The target is peptide deformylase from a Chloroflexota bacterium.

Target sequence: MQLIHYPDPRLLNVCPPVEGQLDLKERRALVASMFGVMSKHHGGVGLAAPQVGLNVRMFVWMQKGFGQAIWNPVLSCLSGCMESTEGCLSLPKVNVTIQRATSSIITGVGVNGKPLRLIGDQNTTRIWQHEIDHLDGKLIIDNMGLDDRNSNRDALRTLLKNTVA

Starting minibinder: MEEKIDKLTEVMMKEFKNNPKGAKEAILEAYKEIFPEENFDKEKAEKDLKELIERAQFLFNGVRPYGEEEVARKNIKEMIEDFLKEQ

A model of the two together, with the target as the first chain:
């Protein structure tokens, strides 16, 4: 399992919901492989399936020292507003300042195939919005302001010339 | 060399499981005992080792809830091998 980078077109897919249940062993193996990918890169706290070339509506993240995974995630009860700088494992050396909600509830299906419902604080809510954007084919570079466009120009040029990092 | 790498891997797995808050310091101490005569650029190598321990602990904590500790063991062993190759 390898991390894919912009401009790979698989990052632009809108991931379909998972309609059947994968067996528990397959779900656990997928989660473990995705954490394996994250551990090879500095600063990764979340990873969405399209970033490893899978058209599956799921992501993993680290929360309070524990690995977490969710399928078919839906955000609700979004409130608050804060700007913060975000990076992306699929966009090396790119940093974008993004305004996001600071509180939310996420629902979906957990690794055990059962409903999952979690309340997100500021940092976790930012991660969830970032990862769900990936599931919707969106990247942090999609709506950059002029300053971010200028500061990220060289990094994006390099990514566009290379096929794999 | 393989026995030393396996020994450090097992120390890391044990510390992450049983002593998560003190794991970094305990592993740094264990490294010095297992590899006492390694050529060591003290500041850079210690920084790289601390970073390795942090990444290894991240992986262990990521997979432990799902019973995939063997995935952590295998990747941690590779991380140690890569670290030593660069020294």
């Amino acid at each position: 399992m390898q991390l894919i980078h912009y401009p790979d077109p698989r990052l632009l897919n809108v991931c379909p919901p998972v309609e059947g249940q994968l067996d528990l062993k397959e779900r656990r193996a997928l989660v473990a492989s995705m954490f394996g990918v994250m551990s090879k890169h500095h600063g990764g706290v979340g990873l969405a399936a399209p970033q490893v070339g899978l058209n599956v509506r799921m992501f993993v993240w680290m929360q309070k020292g524990f690995g977490q995974a969710i399928w078919n995630p839906v955000l609700s009860c979004l409130s608050g507003c804060m700007e913060s700088t975000e990076g992306c494992l699929s966009l090396p050396k790119v940093n974008v300042t993004i305004q996001r909600a600071t509180s939310s509830i996420i629902t979906g299906v957990g690794v055990n195939g059962k409903p999952l419902r979690l309340i997100g604080d500021q940092n976790t809510t930012r991660i969830w919005q970032h990862e769900i954007d990936h599931l919707d084919g969106k990247l942090i570079i999609d709506n950059m302001g002029l300053d971010d466009r200028n500061s990220n120009r060289d990094a994006l040029r390099t990514l566009l010339k290379n096929t794999v990092a | 060399m393989e026995e030393k790498i396996d020994k450090l891997t097992e120390v890391m797995m044990k510390e992450f499981k049983n002593n998560p808050k003190g794991a970094k310091e305990a592993i740094l101490e264990a490294y010095k005992e297992i590899f006492p005569e390694e050529n060591f650029d003290k500041e850079k190598a210690e920084k790289d080792l601390k970073e390795l321990i942090e990444r290894a602990q991240f992986l262990f904590n990521g997979v432990r809830p799902y019973g995939e500790e063997e995935v952590a063991r295998k990747n941690i062993k590779e991380m140690i091998e890569d670290f030593l190759k660069e020294q």

None of these binders has been made or tested, so every structure and outcome below is a prediction.

## Round 1: R55V

The binder's Arg55, on helix 3, hydrogen-bonds to the backbone of the target's Ser39. What does R55V do?

The variant ranks lower than the starting design, and its position on the target is uncertain. Valine's short hydrocarbon side chain cannot donate a hydrogen bond, which may account for the drop.

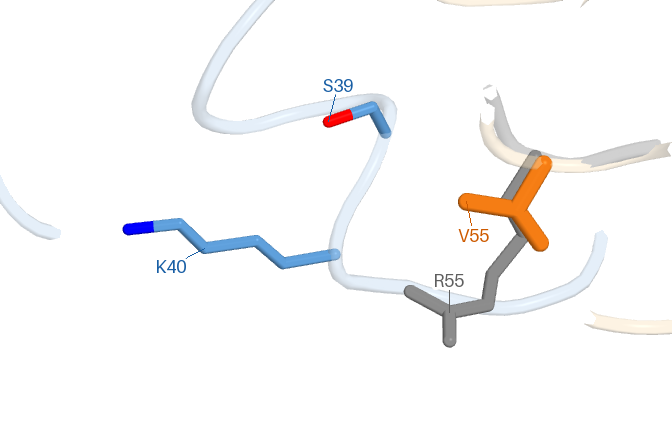
R55V beside the target's Ser39 and Lys40, with the old side chain in gray, the new one in orange and target residues in blue. Each close-up shows one of several predicted models, with close polar atoms joined by dashes; only those that persist from model to model count as bonds in the text.

## Round 2: L59E

Leu59, on the binder's helix 3, rests against Phe35 and Ser39 of a target helix. How does L59E fare?

It ranks far lower, and no reliable binding arrangement emerges. Burying a charge against the target's aromatic ring is probably costly.

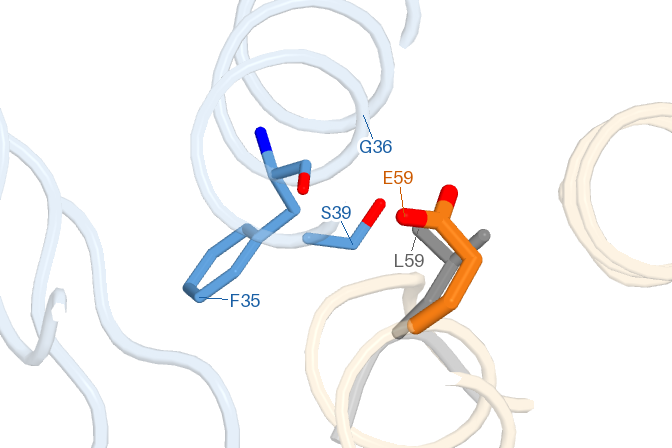
L59E, overlaid on the earlier design's pose, near the target's Phe35, Gly36 and Ser39.

## Round 3: E68Y

From a binder loop, Glu68 lies against the target's Arg28 and Ala32. What follows from E68Y?

The design ranks lower and cannot be placed with confidence. A bulky ring may fit this helical surface less well than a slim, polar side chain.

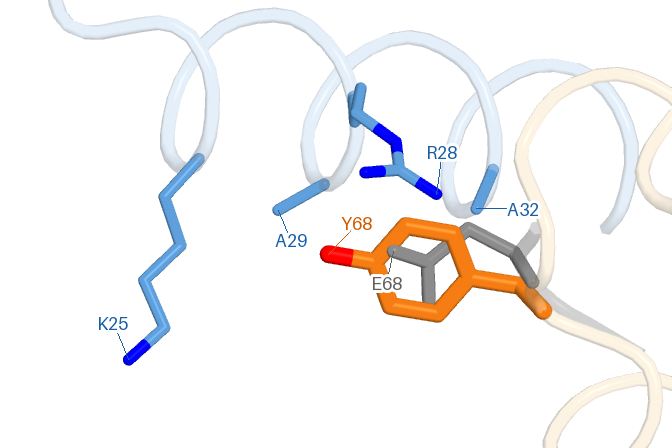
E68Y with the target's Lys25, Arg28, Ala29 and Ala32.

## Round 4: Y66F

The binder's loop residue Tyr66 touches the target's Arg28, Val31, Gly67 and Val111, and hydrogen-bonds to the target backbone at Gly67 and Ala69. What happens when Y66F removes its hydroxyl?

The variant ranks far higher and becomes the best design so far. The new ring nestles against the target's Val31, Gly67, Gln68, Ala69 and Val111, and a backbone hydrogen bond forms with Arg28, while the binder's Phe58 loses contact with the target's Phe35. This valine-lined pocket likely prefers a wholly nonpolar ring: the hydroxyl's bonds may not repay the cost of shedding its water.

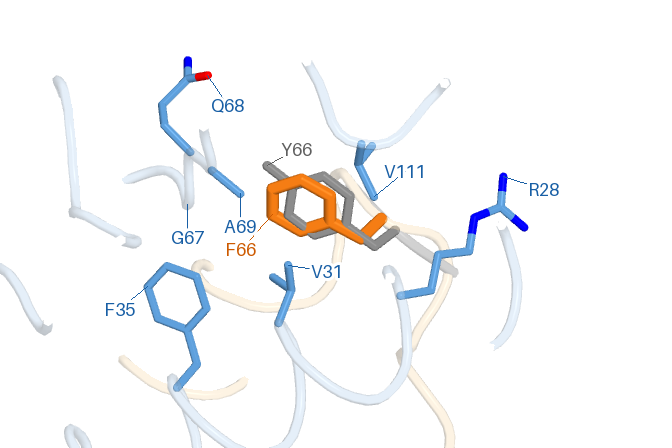
Y66F among the target's Arg28, Val31, Phe35, Gly67, Gln68, Ala69 and Val111.

## Round 5: E54A and L59V

On the binder's helix 3, Glu54 has no lasting target contact, while Leu59 meets the target's Phe35 and Ser39. How do E54A and L59V do together?

They rank far lower than the best design so far, leaving the binding geometry in doubt. Valine may be too short to fill leucine's place, though the two mutations' effects cannot be separated.

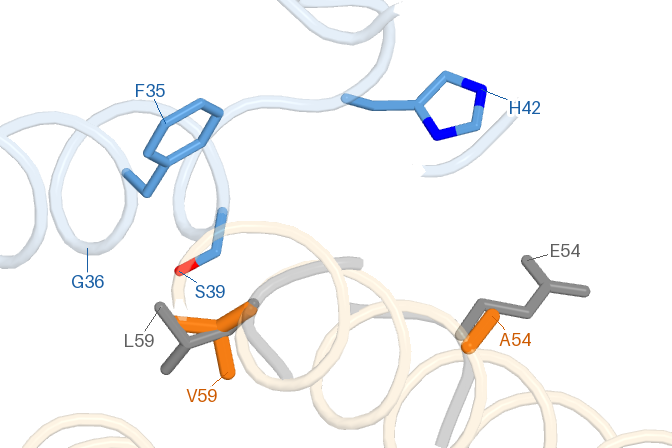
L59V and E54A with the target's Phe35, Gly36, Ser39 and His42.

## Round 6: E54L and L59I

What if E54L replaces the binder's unengaged Glu54, while L59I sets leucine's isomer against the target's Phe35 and Ser39?

This pair ranks lower. The binder's Ile59 keeps both partners and Leu54 finds no steady one, so the contacts don't explain the loss. Isoleucine's branching near the backbone could matter, as could the new leucine.

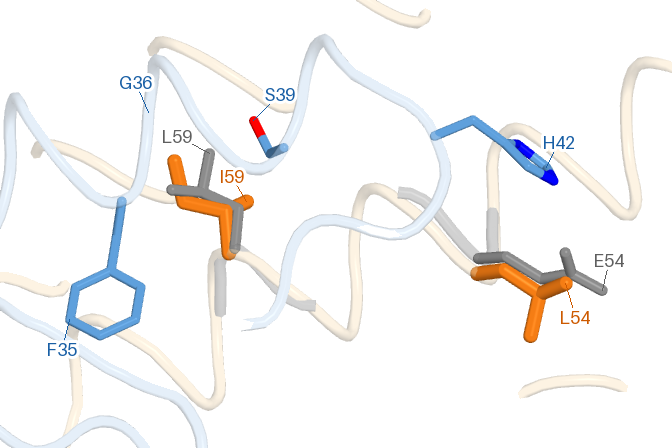
L59I and E54L near the target's Phe35, Gly36, Ser39 and His42.

## Round 7: L59T

L59T puts a small, hydroxyl-bearing residue where the binder's Leu59 covers the target's Phe35 and Ser39. Where does it rank?

Far lower, with no dependable placement on the target. Threonine is shorter and more polar than leucine and probably covers the aromatic ring poorly.

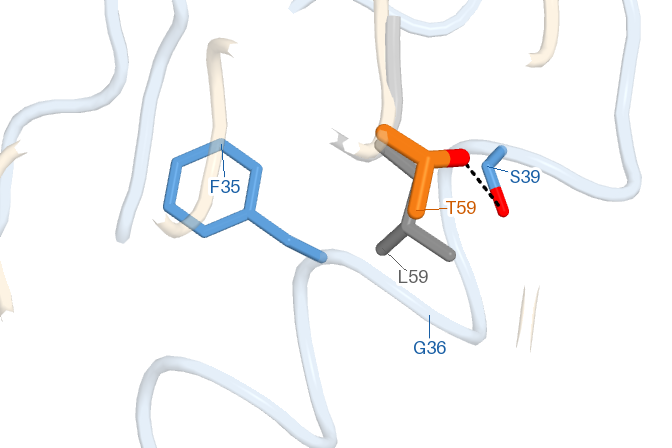
L59T facing the target's Phe35, Gly36 and Ser39.

## Round 8: F58M

Phe58, on the binder's helix 3, contacts the target's Met38, Ser39 and Met62. What comes of F58M?

The design ranks higher, and the mutation is carried forward. Met58 keeps the same partners. The target's Ser39 also picks up a contact from the binder's Met79, along with the hydrogen bond from Arg55 seen in the starting design. A flexible chain may settle between the target's methionines more easily than a rigid ring.

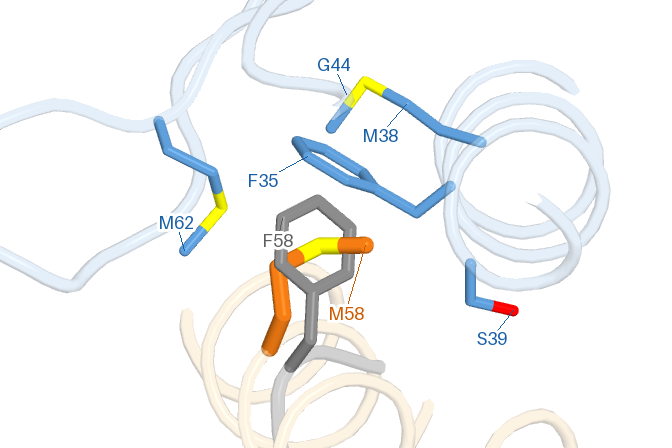
F58M among the target's Phe35, Met38, Ser39, Gly44 and Met62.

## Round 9: E51D and N61M

Along the binder's helix 3, Glu51 leans on the target's His42, and Asn61 shares a backbone-to-backbone hydrogen bond with the target's Gly67. What is the effect of E51D with N61M?

Together they rank higher, and both join the best design so far. Asp51 adds a hydrogen bond to its contact with His42, Met61 preserves the backbone bond, and the binder's Met79 eases away from the target's Ser39. The shorter acid may line up better with the histidine, but neither mutation can be credited alone.

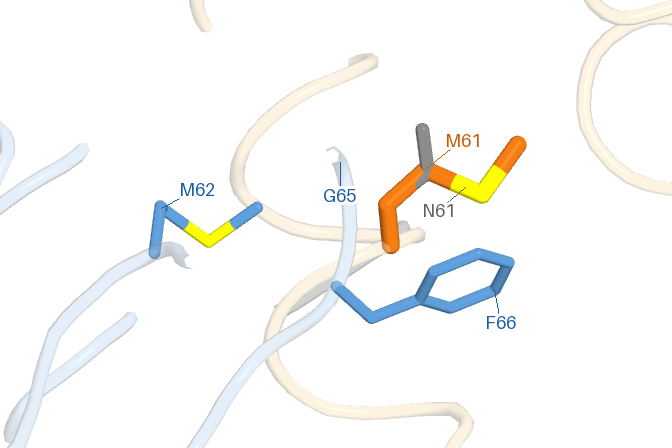
N61M beside the target's Met62, Gly65 and Phe66.

## Round 10: L59F

How does the design respond when L59F swaps the binder's Leu59, next to the target's Phe35 and Ser39, for an aromatic residue?

It ranks far lower. Phe59 keeps those partners and reaches the target's Gly36, while the binder's Asn75 and Met79 engage Ser39. However, the binder's Phe66 loses the target's Ala69, and its Glu68 and Val71 lose the target's Ala32. The larger ring seems to shift the binder, gaining contacts in one place at the expense of another.

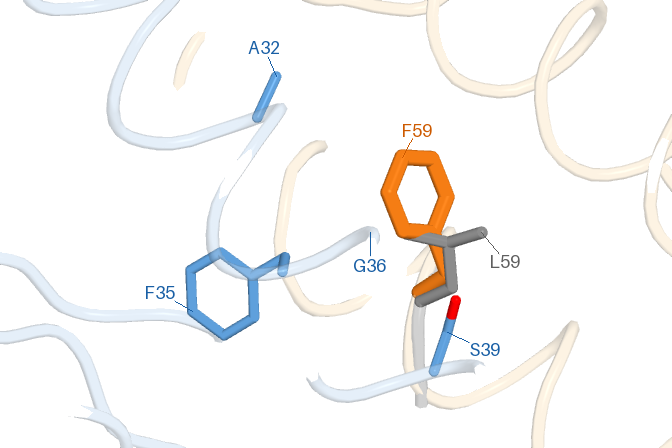
L59F with the target's Ala32, Phe35, Gly36 and Ser39.

## Round 11: E68W

The binder's Glu68 sits against the target's Arg28 and Ala32. What does E68W bring?

The result ranks far lower and lacks a trustworthy modelled complex. Tryptophan is larger than tyrosine and fares worse, suggesting little room for rings here.

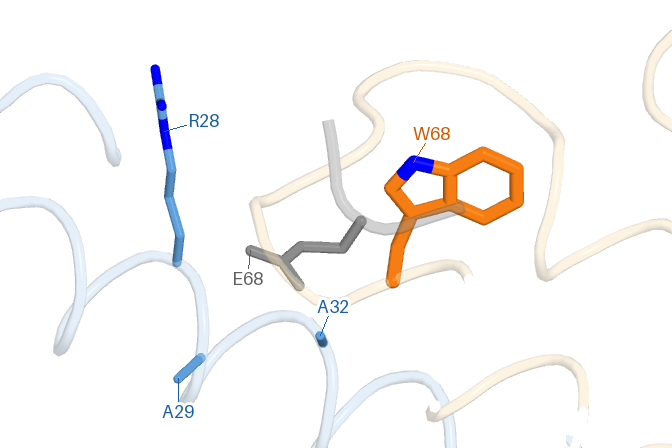
E68W near the target's Arg28, Ala29 and Ala32.

## Round 12: P65A and E68M

In the binder's loop, Pro65 touches the target's Phe66, and Glu68 touches the target's Arg28 and Ala32. How do P65A and E68M fare?

The combination ranks far lower. Met68 retains glutamate's partners, but Ala65 meets the target's Gly67 instead of its Phe66. Losing proline's stiffness and its contact with the ring may be responsible, as may the loss of polarity at binder position 68.

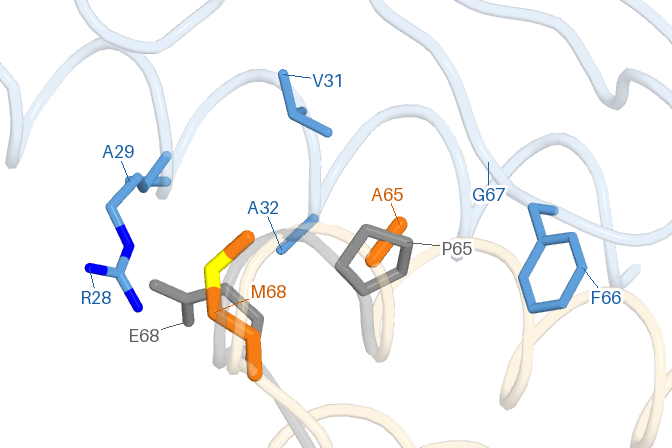
E68M and P65A with the target's Arg28, Ala32, Phe66 and Gly67.

## Round 13: E68Q

E68Q removes the charge from the binder's Glu68, beside the target's Arg28 and Ala32. Which way, if any, does the ranking move?

The variant ranks about the same, and the best design so far keeps glutamate. Glutamine touches the same residues, so shape and perhaps polarity appear to matter more than charge, even next to an arginine.

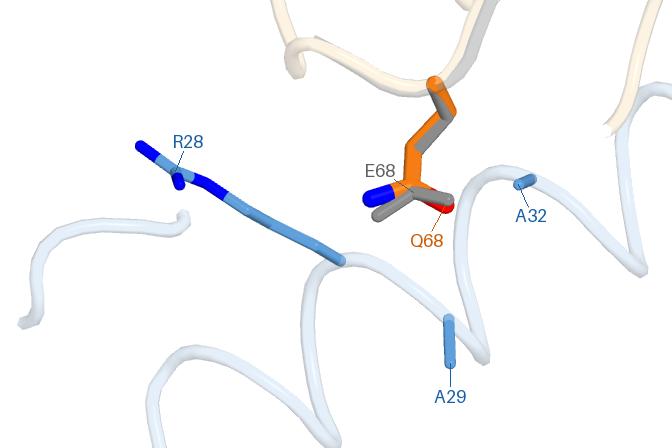
E68Q beside the target's Arg28, Ala29 and Ala32.

## Round 14: F66R and M79Q

The binder's Phe66 lies among the target's Val31, Gly67, Gln68, Ala69 and Val111, while its Met79, on helix 4, only grazes the target's Ser39. What happens with F66R and M79Q?

The design ranks far lower, and its docking is unresolved. A charge in the largely nonpolar pocket is the likelier cause, although M79Q may contribute.

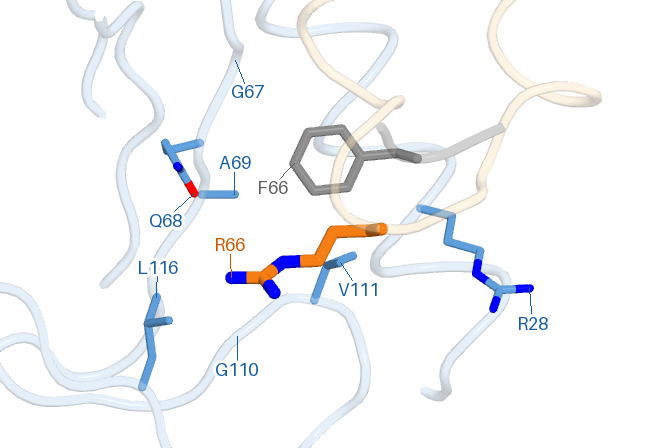
F66R among the target's Arg28, Gly67, Gln68, Ala69 and Val111.

## Round 15: M61L and F66Y

The binder's Met61 bonds through its backbone to the target's Gly67, and the binder's Phe66 fills the pocket by the target's Val31 and Val111. Where do M61L and F66Y leave the design?

It ranks far lower, despite a new salt bridge from the binder's Glu78 to the target's Lys40. Leu61 keeps the backbone bond. Tyr66 hydrogen-bonds to the target's Gly67 backbone and touches Arg28, but gives up Gln68 and Ala69. Round 4 points to the hydroxyl as the problem, though M61L could share the blame.

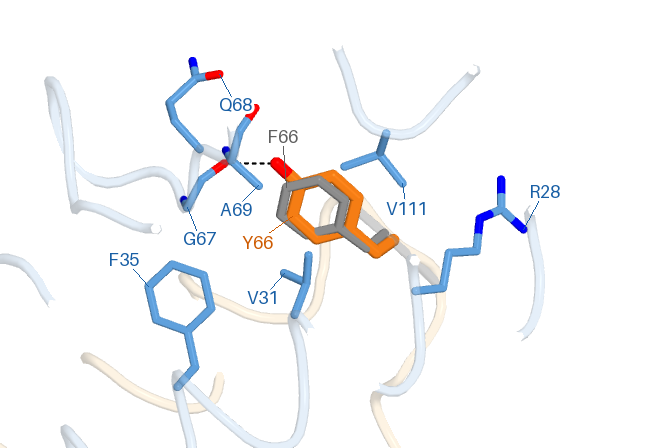
F66Y with the target's Arg28, Val31, Gly67, Gln68, Ala69 and Val111.

## Round 16: L59E and F66L

The binder's Leu59 meets the target's Phe35 and Ser39, and its Phe66 occupies the target's valine-lined pocket. What do L59E and F66L do jointly?

They rank far lower, with no convincing fit to the target. L59E was already very damaging alone, so this says little about leucine at binder position 66.

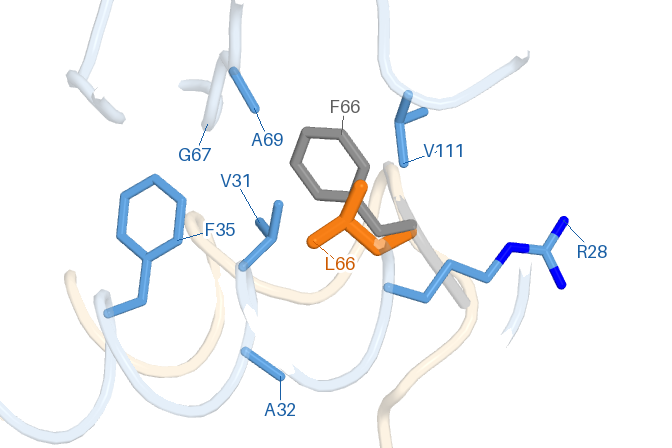
F66L, overlaid on the earlier design's pose, near the target's Val31, Phe35, Gly67, Ala69 and Val111.

## Round 17: R55K

The binder's Arg55 hydrogen-bonds to the target's Ser39 backbone and lies along Ser39 and His41. How does R55K, another positive residue, compare?

Lysine ranks far lower. It loses the hydrogen bond and merely brushes the target's Ser39, Lys40, His41 and His42. Taken with valine's result, this suggests that arginine's reach and flat hydrogen-bonding tip matter more than charge alone.

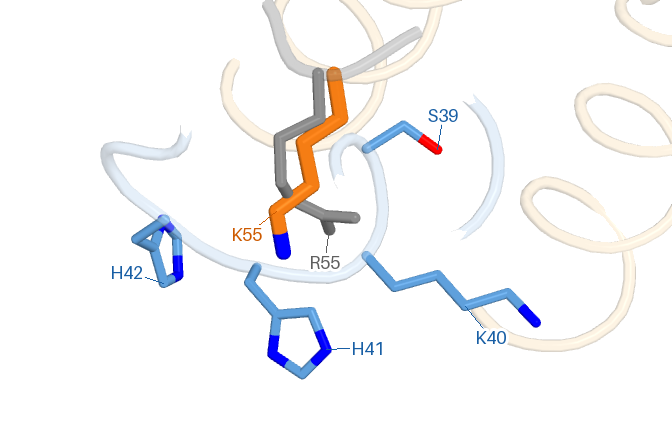
R55K beside the target's Ser39, Lys40, His41 and His42.

## What this target wants

The best design overall comes from round 9. It carries E51D, F58M, N61M and Y66F and ranks far higher than the start, with a confidently predicted interface.

Final sequence: MEEKIDKLTEVMMKEFKNNPKGAKEAILEAYKEIFPEENFDKEKAEKDLKDLIERAQMLFMGVRPFGEEEVARKNIKEMIEDFLKEQ

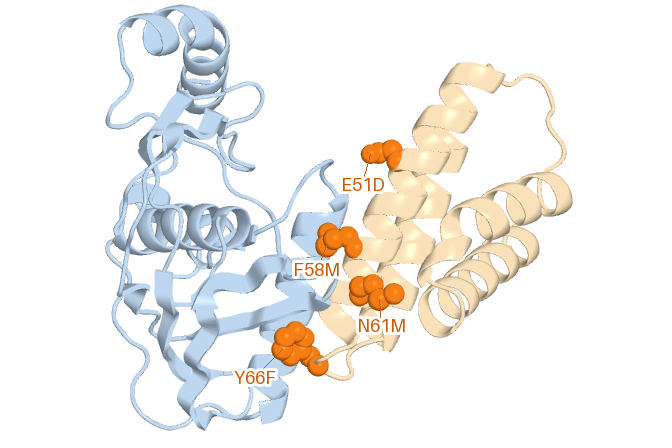
The whole final complex, with the target in pale blue, the binder in pale orange and side chains that differ from the start as orange spheres.

The predictions favor an interface carried by the binder's helix 3 and the following loop. Its nonpolar core prefers phenylalanine at binder position 66, between the target's Val31 and Val111; leucine at 59, against the target's Phe35; and flexible methionine at 58, by the target's Met38 and Met62. The binder's Val63 and Val71 cover the target's Ala32, and its Pro65 meets the target's Phe66, though none of these three is changed on its own.

At the polar edge, the predictions favor arginine at binder position 55, bonding to the target's Ser39 backbone, and either glutamate or glutamine at 68. The binder's Asp51 and Met61 are favored as a pair, bonding respectively to the target's His42 and, through the backbone, Gly67.

The predictions argue against polar, shorter or bulkier residues at binder position 59, a hydroxyl or probably a charge at 66, aromatic rings at 68, and valine or even lysine at 55. Added contacts need not improve predicted binding when they come with a poorer fit at these core positions.